# Designing a minibinder against 2-dehydropantoate 2-reductase

The target is 2-dehydropantoate 2-reductase from Bacillales.

Target sequence: MKVGIIGGGSIGLLFAYYLNKCFDTTIYTRTDRQACMIGAKGLLFEKNKKQETVQIKAESFFNWNGDEDLTVIAVKQYHLEDVLAQIREKSNRMGSFLFLQNGMGHLKQISNLSAENIYIGSVENGAYKAGDRHVCHTGEGVNRVAVYFEKDRSLIHNFIKPLSDFFPFVMEENYDEMLKKKLVVNAVINPLTAILRVPNGELLANPFYREIFRALFKEISDVLHLKDEHAYYQHLINVCQKTGKNRSSMLKDIEENRKTEVDAILGFLLEEARKENRLAPLLHNYYSLIKGIEYKEVVN

Starting binder sequence: GKKKFNFADYDEDDLASGGSANGWGVVTDPALKLRILIRRVARSRALLERAIRQGASPEDIETAALLRAYSIERLARFIRANA

The two are predicted to dock like this:
């Protein structure tokens, strides 16, 4: 199986390390420099303070020709439309894709994509990009995958099975519910931890933060029209507890003066609320606080 | 302290890189792709010469040399695939 990975961020590098153990893998990066450094010097993988360098094929995305059996799309939501434009230009080559973006905004963008198979993924593994060719696996979890569109069921099984011992995927029945679970978790935990500058578990340990946590969840639940609200809340609590010592990805972005995914997470929810003329004051306030922090970091 | 050599100008200006500010732009025209690849070979030479002239670190000079080798090989692969 020939596998492509588009995106040289933390998730793309993490997938490159694990998928290269089983597949003919090429990572495609935005810049020639990153591709060249990975190709010439290898990918440096770090877990539990241990390092390993592996050889992997690396190209800039300029060279992507769409000939992989499966292409993993690991770019952030704000880069996705440019990547999709290139995929659409290659539509006469029927390929298969796995989209790993946070949020749900990408579902509309891919609805008109012509492909053999389309899968939606949710990554619950923690990764940190320490350099252009250096990735740290900082939090072990599972990858979740659901079918968006499928002509050939054998592809996803041939992908998942070799990885089962060291980089497991769990098949989910419904991509919409899978993404809603992740969105609920991210939309409560990420902005609150980033604003408060605390690890995830502090949101539950501090009774005043717990009140905010619950109120924000309720507002999100109403915006998304969650059917089993209790099950979503229990899932949110379980994730927050299990990752209690972790700093969220949004907190890390703010600490390192990087653009956050707030538009893909809270921005999406605000747009859903707007479509229904629904007031979402907590979402609006937390969105504005994160945008304000981003603005100060750019201007200063 | 030694300043880190700036590689950014090598990866910029991919001739209207599909109109995308993020550098993931669409280039589908083979003639335009060829012109961009030729320009990147020329820019990689200029980058290496500048790194040497400015007294960049050995690591940065090596990176510039690797980028030149990469750009030449990529152009050669494109020519072979489209011959």
């Amino acid at each position: 199986m020939k596998v492509g990975i588009i995106g040289g961020g933390s998730i793309g590098l993490l997938f490159a390390y694990y998928l290269n153990k089983c597949f003919d893998t090429t990572i495609y990066t935005r810049t020639d420099r990153q591709a060249c450094m990975i190709g010439a010097k290898g990918l440096l993988f770090e877990k539990n303070k241990k390092q390993e360098t592996v050889q992997i094929k690396a190209e800039s995305f300029f060279n992507w020709n769409g000939d992989e059996d499966l292409t993993v799309i690991a770019v952030k939501q704000y880069h996705l439309e440019d990547v999709l434009a290139q995929i659409r230009e290659k539509s006469n080559r029927m390929g298969s894709f796995l989209f790993l973006q946070n949020g749900m905004g990408h579902l509309k963008q891919i609805s008109n994509l012509s492909a053999e198979n389309i899968y939606i993924g949710s990554v619950e593994n923690g990764a940190y990009k320490a350099g252009d060719r250096h990735v740290c696996h900082t939090g072990e979890g599972v990858n979740r995958v659901a079918v968006y569109f499928e002509k050939d069921r054998s592809l996803i099984h041939n992908f998942i099975k070799p990885l089962s011992d060291f980089f497991p995927f769990v098949m989910e029945e419904n991509y919409d519910e899978m993404l809603k679970k992740k969105l609920v978790v991210n939309a409560v935990i990420n902005p609150l931890t980033a604003i408060l500058r605390v690890p995830n578990g502090e949101l539950l340990a501090n009774p005043f933060y717990r009140e905010i946590f619950r109120a924000l969840f309720k507002e999100i639940s109403d915006v998304l029209h969650l059917k089993d609200e209790h099950a979503y809340y229990q899932h949110l609590i379980n994730v927050c507890q299990k990752t209690g010592k972790n700093r969220s990805s949004m907190l890390k972005d703010i600490e390192e003066n990087r653009k956050t995914e707030v538009d893909a997470i809270l921005g999406f929810l605000l747009e859903e609320a707007r479509k229904e003329n629904r007031l979402a004051p907590l979402l609006h306030n937390y969105y504005s606080l994160i945008k304000g922090i981003e603005y100060k970091e750019v201007v200063n | 302290g030694k300043k880190k050599f700036n590689f950014a100008d090598y990866d910029e200006d991919d001739l209207a890189s599909g109109g995308s500010a993020n550098g993931w732009g669409v280039v589908t025209d083979p003639a335009l792709k060829l012109r961009i690849l030729i320009r990147r070979v020329a820019r990689s030479r200029a980058l290496l010469e500048r790194a040497i002239r400015q007294g960049a670190s050995p690591e940065d000079i090596e990176t510039a040399a690797l980028l030149r080798a990469y750009s030449i090989e990529r152009l050669a692969r494109f020519i072979r695939a489209n011959a």

All structures and binding outcomes here come from computation, not measurement.

## L67→D

Binder L67, in helix 3, rests against target D32, R33 and C36. What happens when it becomes aspartate?

The candidate scores far below the starting design, which remains the reference, the best design so far. The calculation cannot place it reliably on the target. Losing a hydrophobic side chain and putting a negative charge beside target D32 probably both hurt.

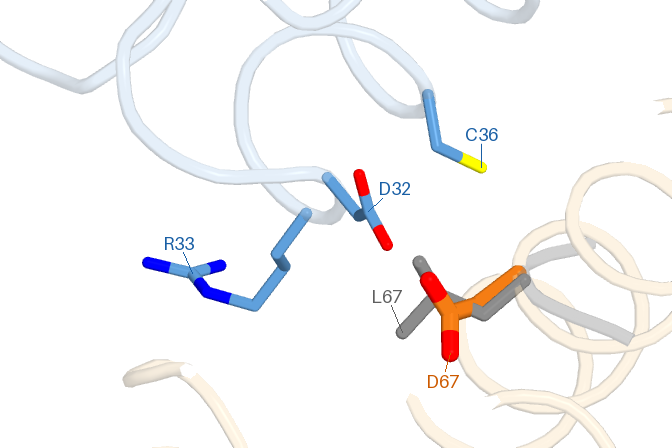
L67→D near target D32, R33 and C36, with the old side chain gray, the new one orange and target residues blue. Only one of the repeated predictions is pictured each time, with dashes for its possible hydrogen bonds; the discussion ignores those that don't recur across predictions.

## T63→I

Also in helix 3, binder T63 touches target M37. How does isoleucine compare?

The prediction is essentially unchanged, and the reference stays. I63 touches the same methionine, suggesting that neither the hydroxyl nor extra hydrophobicity matters much here.

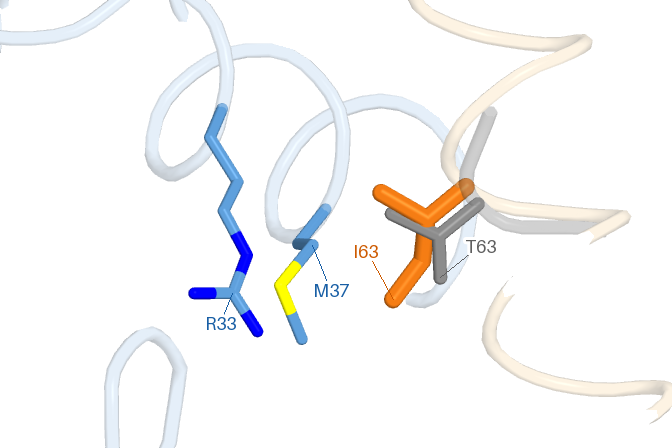
T63→I beside target R33 and M37.

## T63→W and L67→M

Binder T63 meets target M37, while L67 meets target D32, R33 and C36. How do tryptophan and methionine fare there?

The candidate is predicted to bind worse and is dropped. W63 additionally reaches target K41, but M67 loses target D32. Hydrogen bonds from binder Y10, Y70 and R74 also disappear, although R74 gains a salt bridge to target E59. The new shapes may disturb the helix's seating, but neither mutation is isolated.

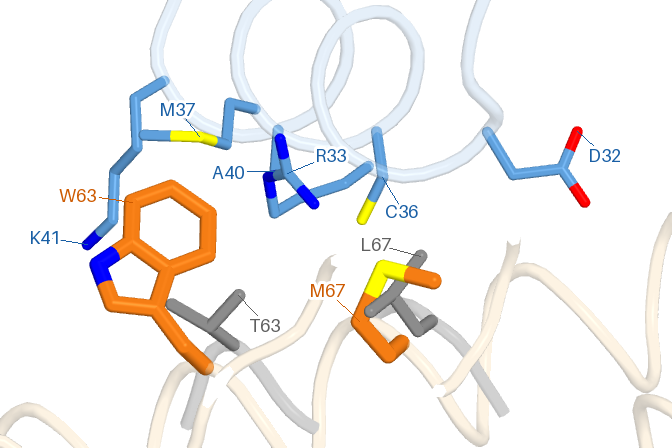
T63→W and L67→M with target D32, R33, C36, M37, A40 and K41.

## L66→M

Binder L66 in helix 3 lies against target A40. What does a longer, more flexible methionine do?

The calculation disfavors it, so leucine stays. M66 keeps target A40 and adds K41, and binder N22 gains a hydrogen bond to target D82. These contacts do not explain the decline.

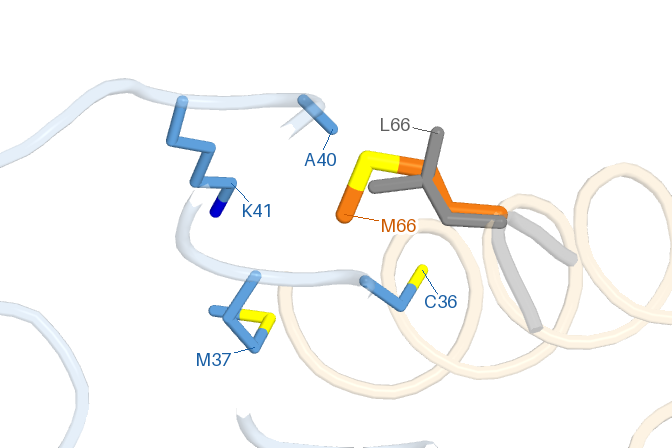
L66→M near target C36, M37, A40 and K41.

## Y10→Q, D11→S, L66→F and R74→A

In an early binder loop, Y10 hydrogen-bonds to target D32 and D11 touches target T31. In helix 3, L66 meets target A40, while R74 forms a salt bridge with target D32, hydrogen-bonds to S60 and touches N63. What follows from replacing all four?

This candidate comes out behind in the prediction, leaving the reference in place. F66 spreads over target C36, A40 and K41, but Q10 and S11 hold no lasting contact, and A74 only grazes target N63. The lost polar interactions plausibly outweigh the added packing, though the blame cannot be divided.

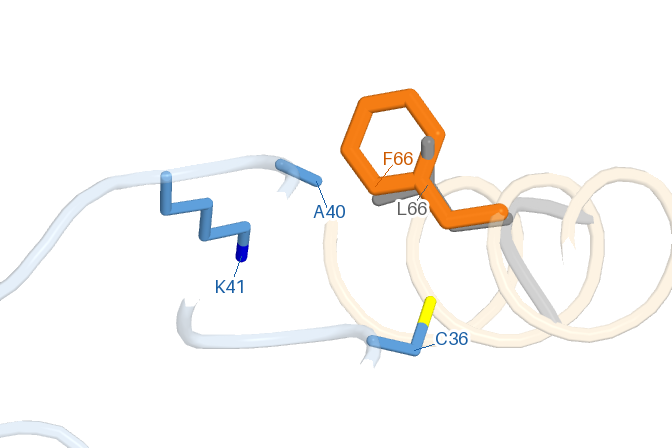
L66→F with target C36, A40 and K41.

## L67→F

Can an aromatic ring take over binder L67's packing against target D32, R33 and C36?

The modelled interface deteriorates, and the mutation is discarded. F67 keeps target R33 and C36 but trades D32 for M37. Nearby contacts rearrange, costing binder Y10 its hydrogen bond to target D32 and binder E62 its salt bridge to target K41. Hydrophobicity alone seems insufficient, and leucine's shape probably matters.

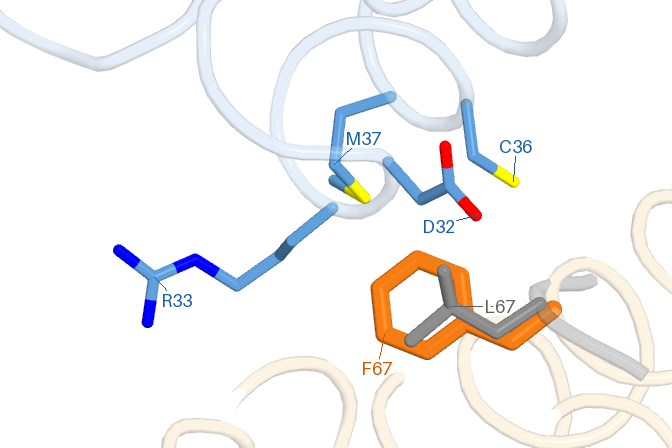
L67→F among target D32, R33, C36 and M37.

## K33→W and L67→Y

Binder K33, in helix 2, lies against target F62 and hydrogen-bonds to its backbone. Binder L67 sits on target D32, R33 and C36. How do aromatics perform at both positions?

The candidate is predicted to bind far worse, with no dependable docked arrangement, and is set aside. Tyrosine may fit poorly, as phenylalanine seems to, and tryptophan lacks lysine's flexible reach. Either could contribute.

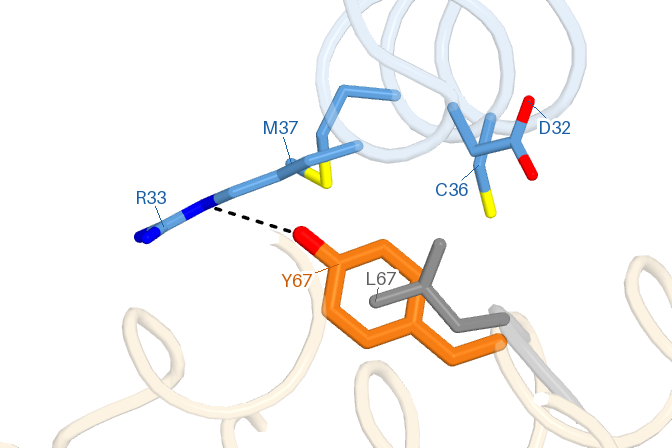
L67→Y with target D32, R33, C36 and M37.

## V27→P

Binder V27 lies in the loop before helix 2, against target F62. What is the effect of proline?

The calculation favors this candidate, which becomes the reference. P27 still touches target F62. Elsewhere, binder L15 gains target R30 and T31, while binder Y10 and R74 lose their polar links to target D32. The contacts give no clear explanation, but proline restricts the backbone and may hold the loop in a suitable shape.

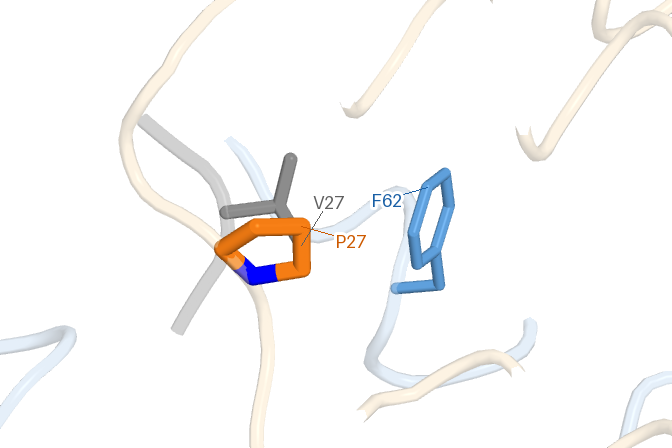
V27→P against target F62.

## D11→E and Y70→W

Binder D11 now forms a salt bridge with target R33. Binder Y70, in helix 3, covers target D32 and C36 and hydrogen-bonds to E59, N63 and the S60 backbone. How do two larger side chains compare?

The modelled interface improves, and both mutations join the reference. W70 hydrogen-bonds to target D32 and lies across D32, A35, C36 and E59. E11 touches target T31 and bonds to the D32 backbone despite their like charges, and binder Y10 regains its bond to D32. The indole's broad face and NH donor plausibly suit this partly acidic patch, but E11 may share the credit.

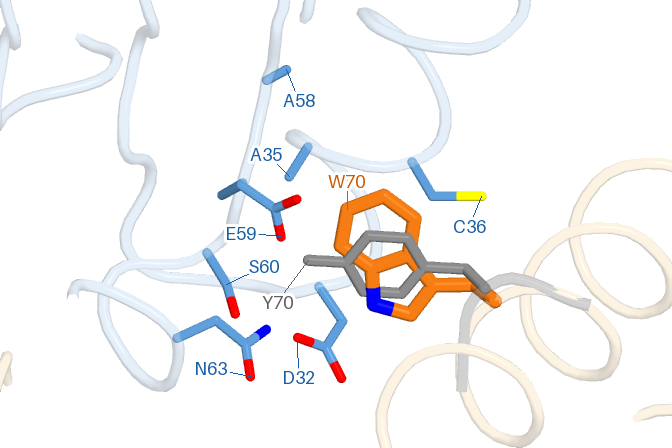
Y70→W with target D32, A35, C36, A58, E59, S60 and N63.

## V26→S and K33→R

Binder loop residue V26 touches target F61, F62 and Q86, with a backbone hydrogen bond to Q86. Binder K33 rests on target F62. What do serine and arginine change?

The candidate scores about level with the reference and is not retained. S26 adds hydrogen bonds to target K90, and both new residues bond to the target's F62 backbone. These bonds may merely repay the cost of stripping water from polar groups.

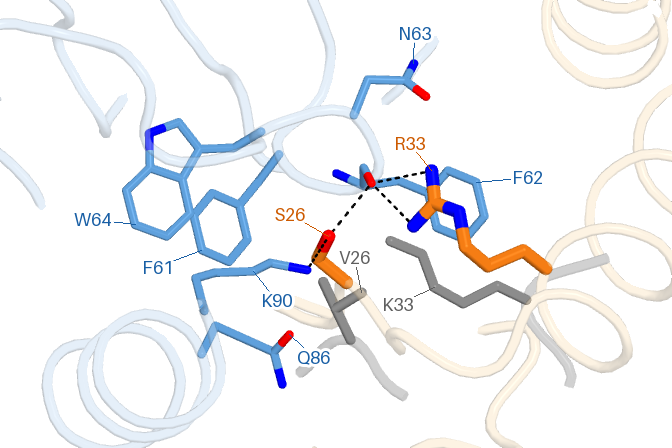
V26→S and K33→R near target F61, F62, N63, W64, Q86 and K90.

## Y10→D, E11→D, R40→W and W70→F

All four binder residues engage target D32: Y10 and W70 through hydrogen bonds and packing, E11 through the target's backbone, and R40, in helix 2, through a salt bridge. How does the design respond to changing them together?

It falls far behind in the prediction, and the reference holds. Binder D10 and D11 make no persistent contact. W40 touches target D32 and F62 without the charge pairing, and F70 keeps some packing but has no donor. Binder R74 switches from target E59 to D32, apparently too little to replace the lost partners. No single mutation can be blamed.

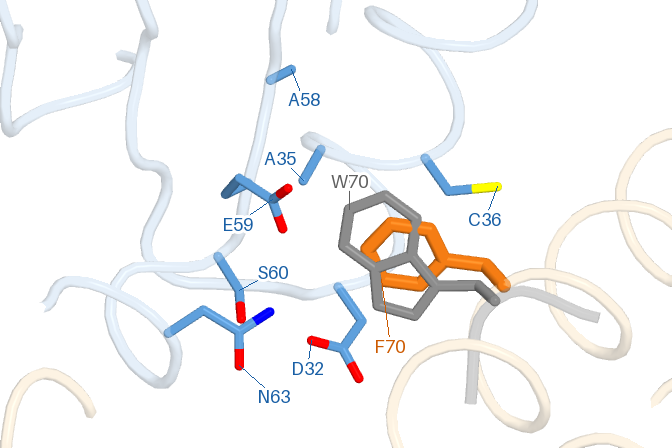
W70→F with target D32, A35, C36, A58, E59, S60 and N63.

## T28→L and K33→L

Binder loop residue T28 touches target E89, and binder K33 touches target F62. What happens with leucine at both?

The calculation strongly disfavors the pair, and neither is kept. Both leucines retain those partners, so the direct contacts do not account for the drop. Polar side chains may be more comfortable near the target's charged E89 and K90.

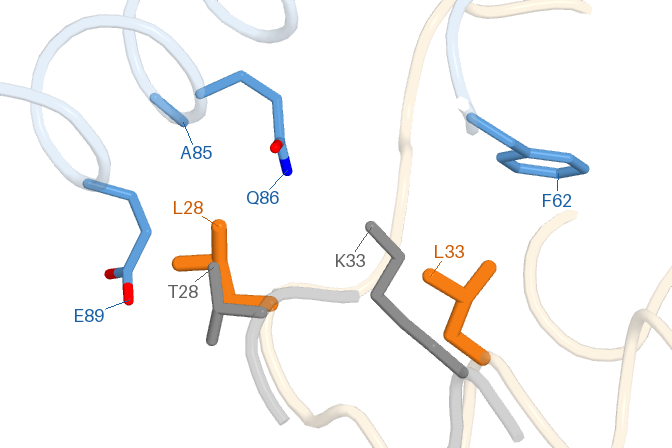
T28→L and K33→L near target F62, A85, Q86 and E89.

## A21→Y and T63→E

Binder loop residue A21 has no regular target partner, while T63 now touches target R33 and M37. How do tyrosine and glutamate fare?

Predicted binding stays about the same, as does the reference. Y21 reaches target F62, and E63 keeps M37 while forming salt bridges with target R33 and K41. Binder E62 loses its own bridge to K41, so the gain may be partly an exchange.

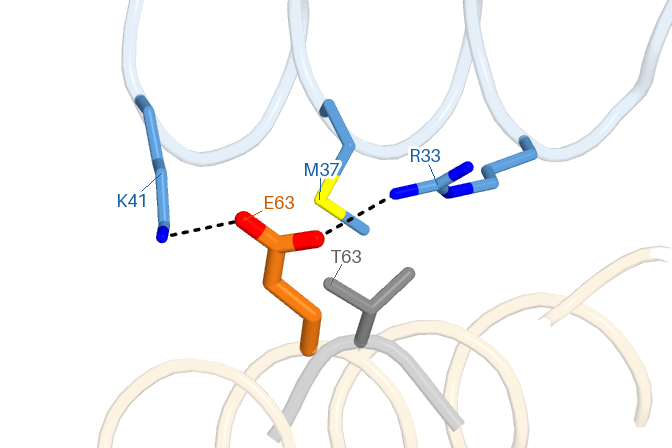
T63→E with target R33, M37 and K41.

## T28→S and W70→T

Binder T28 meets target E89, while W70 spans target D32, A35, C36 and E59 and hydrogen-bonds to D32. What do smaller, hydroxyl-bearing residues do?

The modelled interface deteriorates sharply, so both are dropped. S28 only brushes target E89, and T70 retains just C36. Losing the indole's coverage is the likelier cause, though this pair does not isolate it.

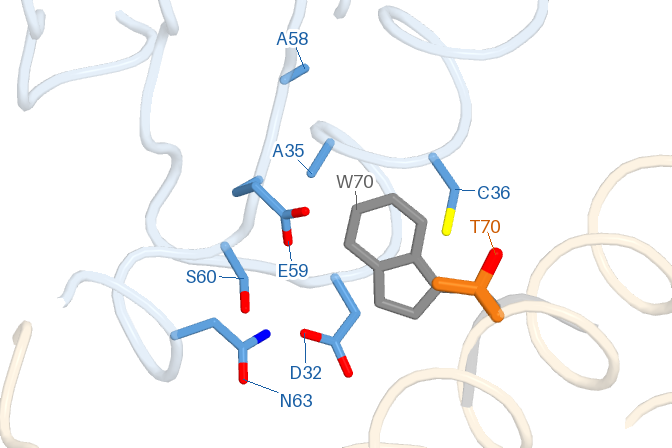
W70→T with target D32, A35, C36, A58, E59, S60 and N63.

## W70→M

Binder W70 both covers the target's D32, A35, C36 and E59 patch and donates a hydrogen bond to D32. How does methionine alone compare?

It scores far below the reference, which keeps tryptophan. M70 touches only target C36, and binder R74 again pairs with target D32, as it does alongside F70 and T70. This single mutation shows that position 70 matters in the model, probably through broad packing combined with a hydrogen-bond donor.

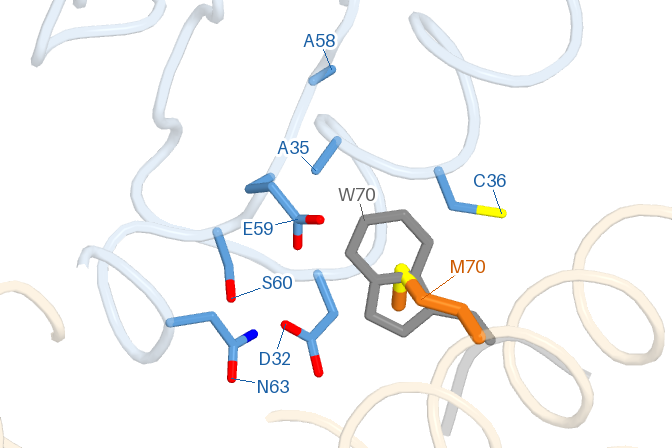
W70→M with target D32, A35, C36, A58, E59, S60 and N63.

## A16→K, V26→S, L32→E and K33→R

Binder A16 in helix 1 and L32 in helix 2 have no stable target contacts. Binder V26 meets target F61, F62 and Q86, and K33 meets F62. What results from combining these four mutations?

The candidate is predicted to bind better and becomes the reference. Binder S26 and R33 again bond to the target's F62 backbone, and S26 to target K90, although R33 lies near that lysine's like charge. Binder N22 and W24 gain hydrogen bonds to target D82 and H79, respectively. Binder K16 and E32 still make no steady contact, yet the other two mutations alone leave the prediction level. The added charges may therefore help indirectly, perhaps by stabilizing the binder, alone or together with S26 and R33.

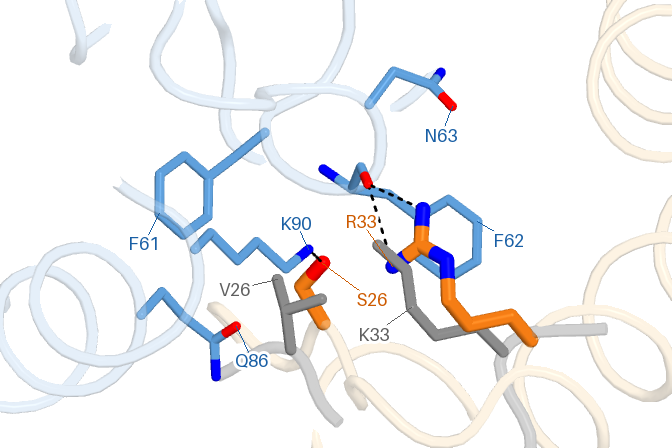
V26→S and K33→R near target F61, F62, N63, Q86 and K90.

## What the predictions favor

That last candidate is the best overall. It carries D11→E, A16→K, V26→S, V27→P, L32→E, K33→R and Y70→W, and is predicted to bind far better than the start, with a confidently modelled interface.

Final binder sequence: GKKKFNFADYEEDDLKSGGSANGWGSPTDPAERLRILIRRVARSRALLERAIRQGASPEDIETAALLRAWSIERLARFIRANA

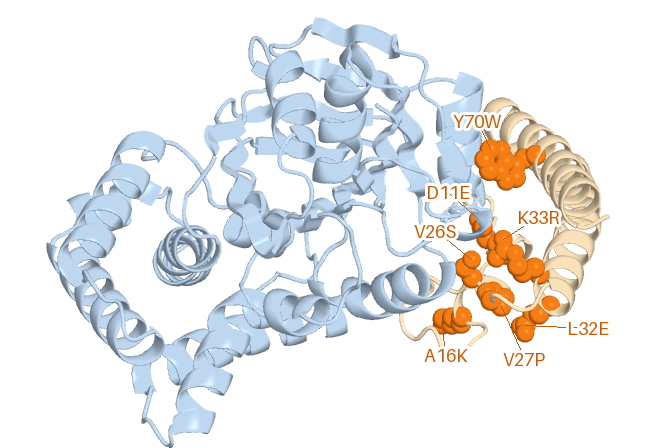
The final complex, with the target pale blue, the binder pale orange and side chains that differ from the start as orange spheres.

Around target D32 and C36, the predictions favor a compact, branched leucine at binder position 67 and a broad, hydrogen-bonding tryptophan at 70. Binder Y10 and R40 give D32 a further donor and a countercharge, while R74 and R77 pair with target E59. Leucine is preferred at 66, whereas 63 tolerates threonine, isoleucine or glutamate.

Around target F62, they favor proline at binder position 27 and a long, basic residue at 33, with I36 and L37 supplying hydrophobic contact. Serine at 26 comes out ahead only in combination with other mutations. Binder W24 nestles among target residues including I6, F61, V75 and V83, but its importance is inferred from contacts alone.

The calculations argue against acidic or aromatic residues at binder position 67, replacing W70 with a side chain that covers less or lacks a donor, and stripping polar partners from target D32. Hydrophobic replacements at binder positions 28 and 33 also look risky, though they appear only in combinations.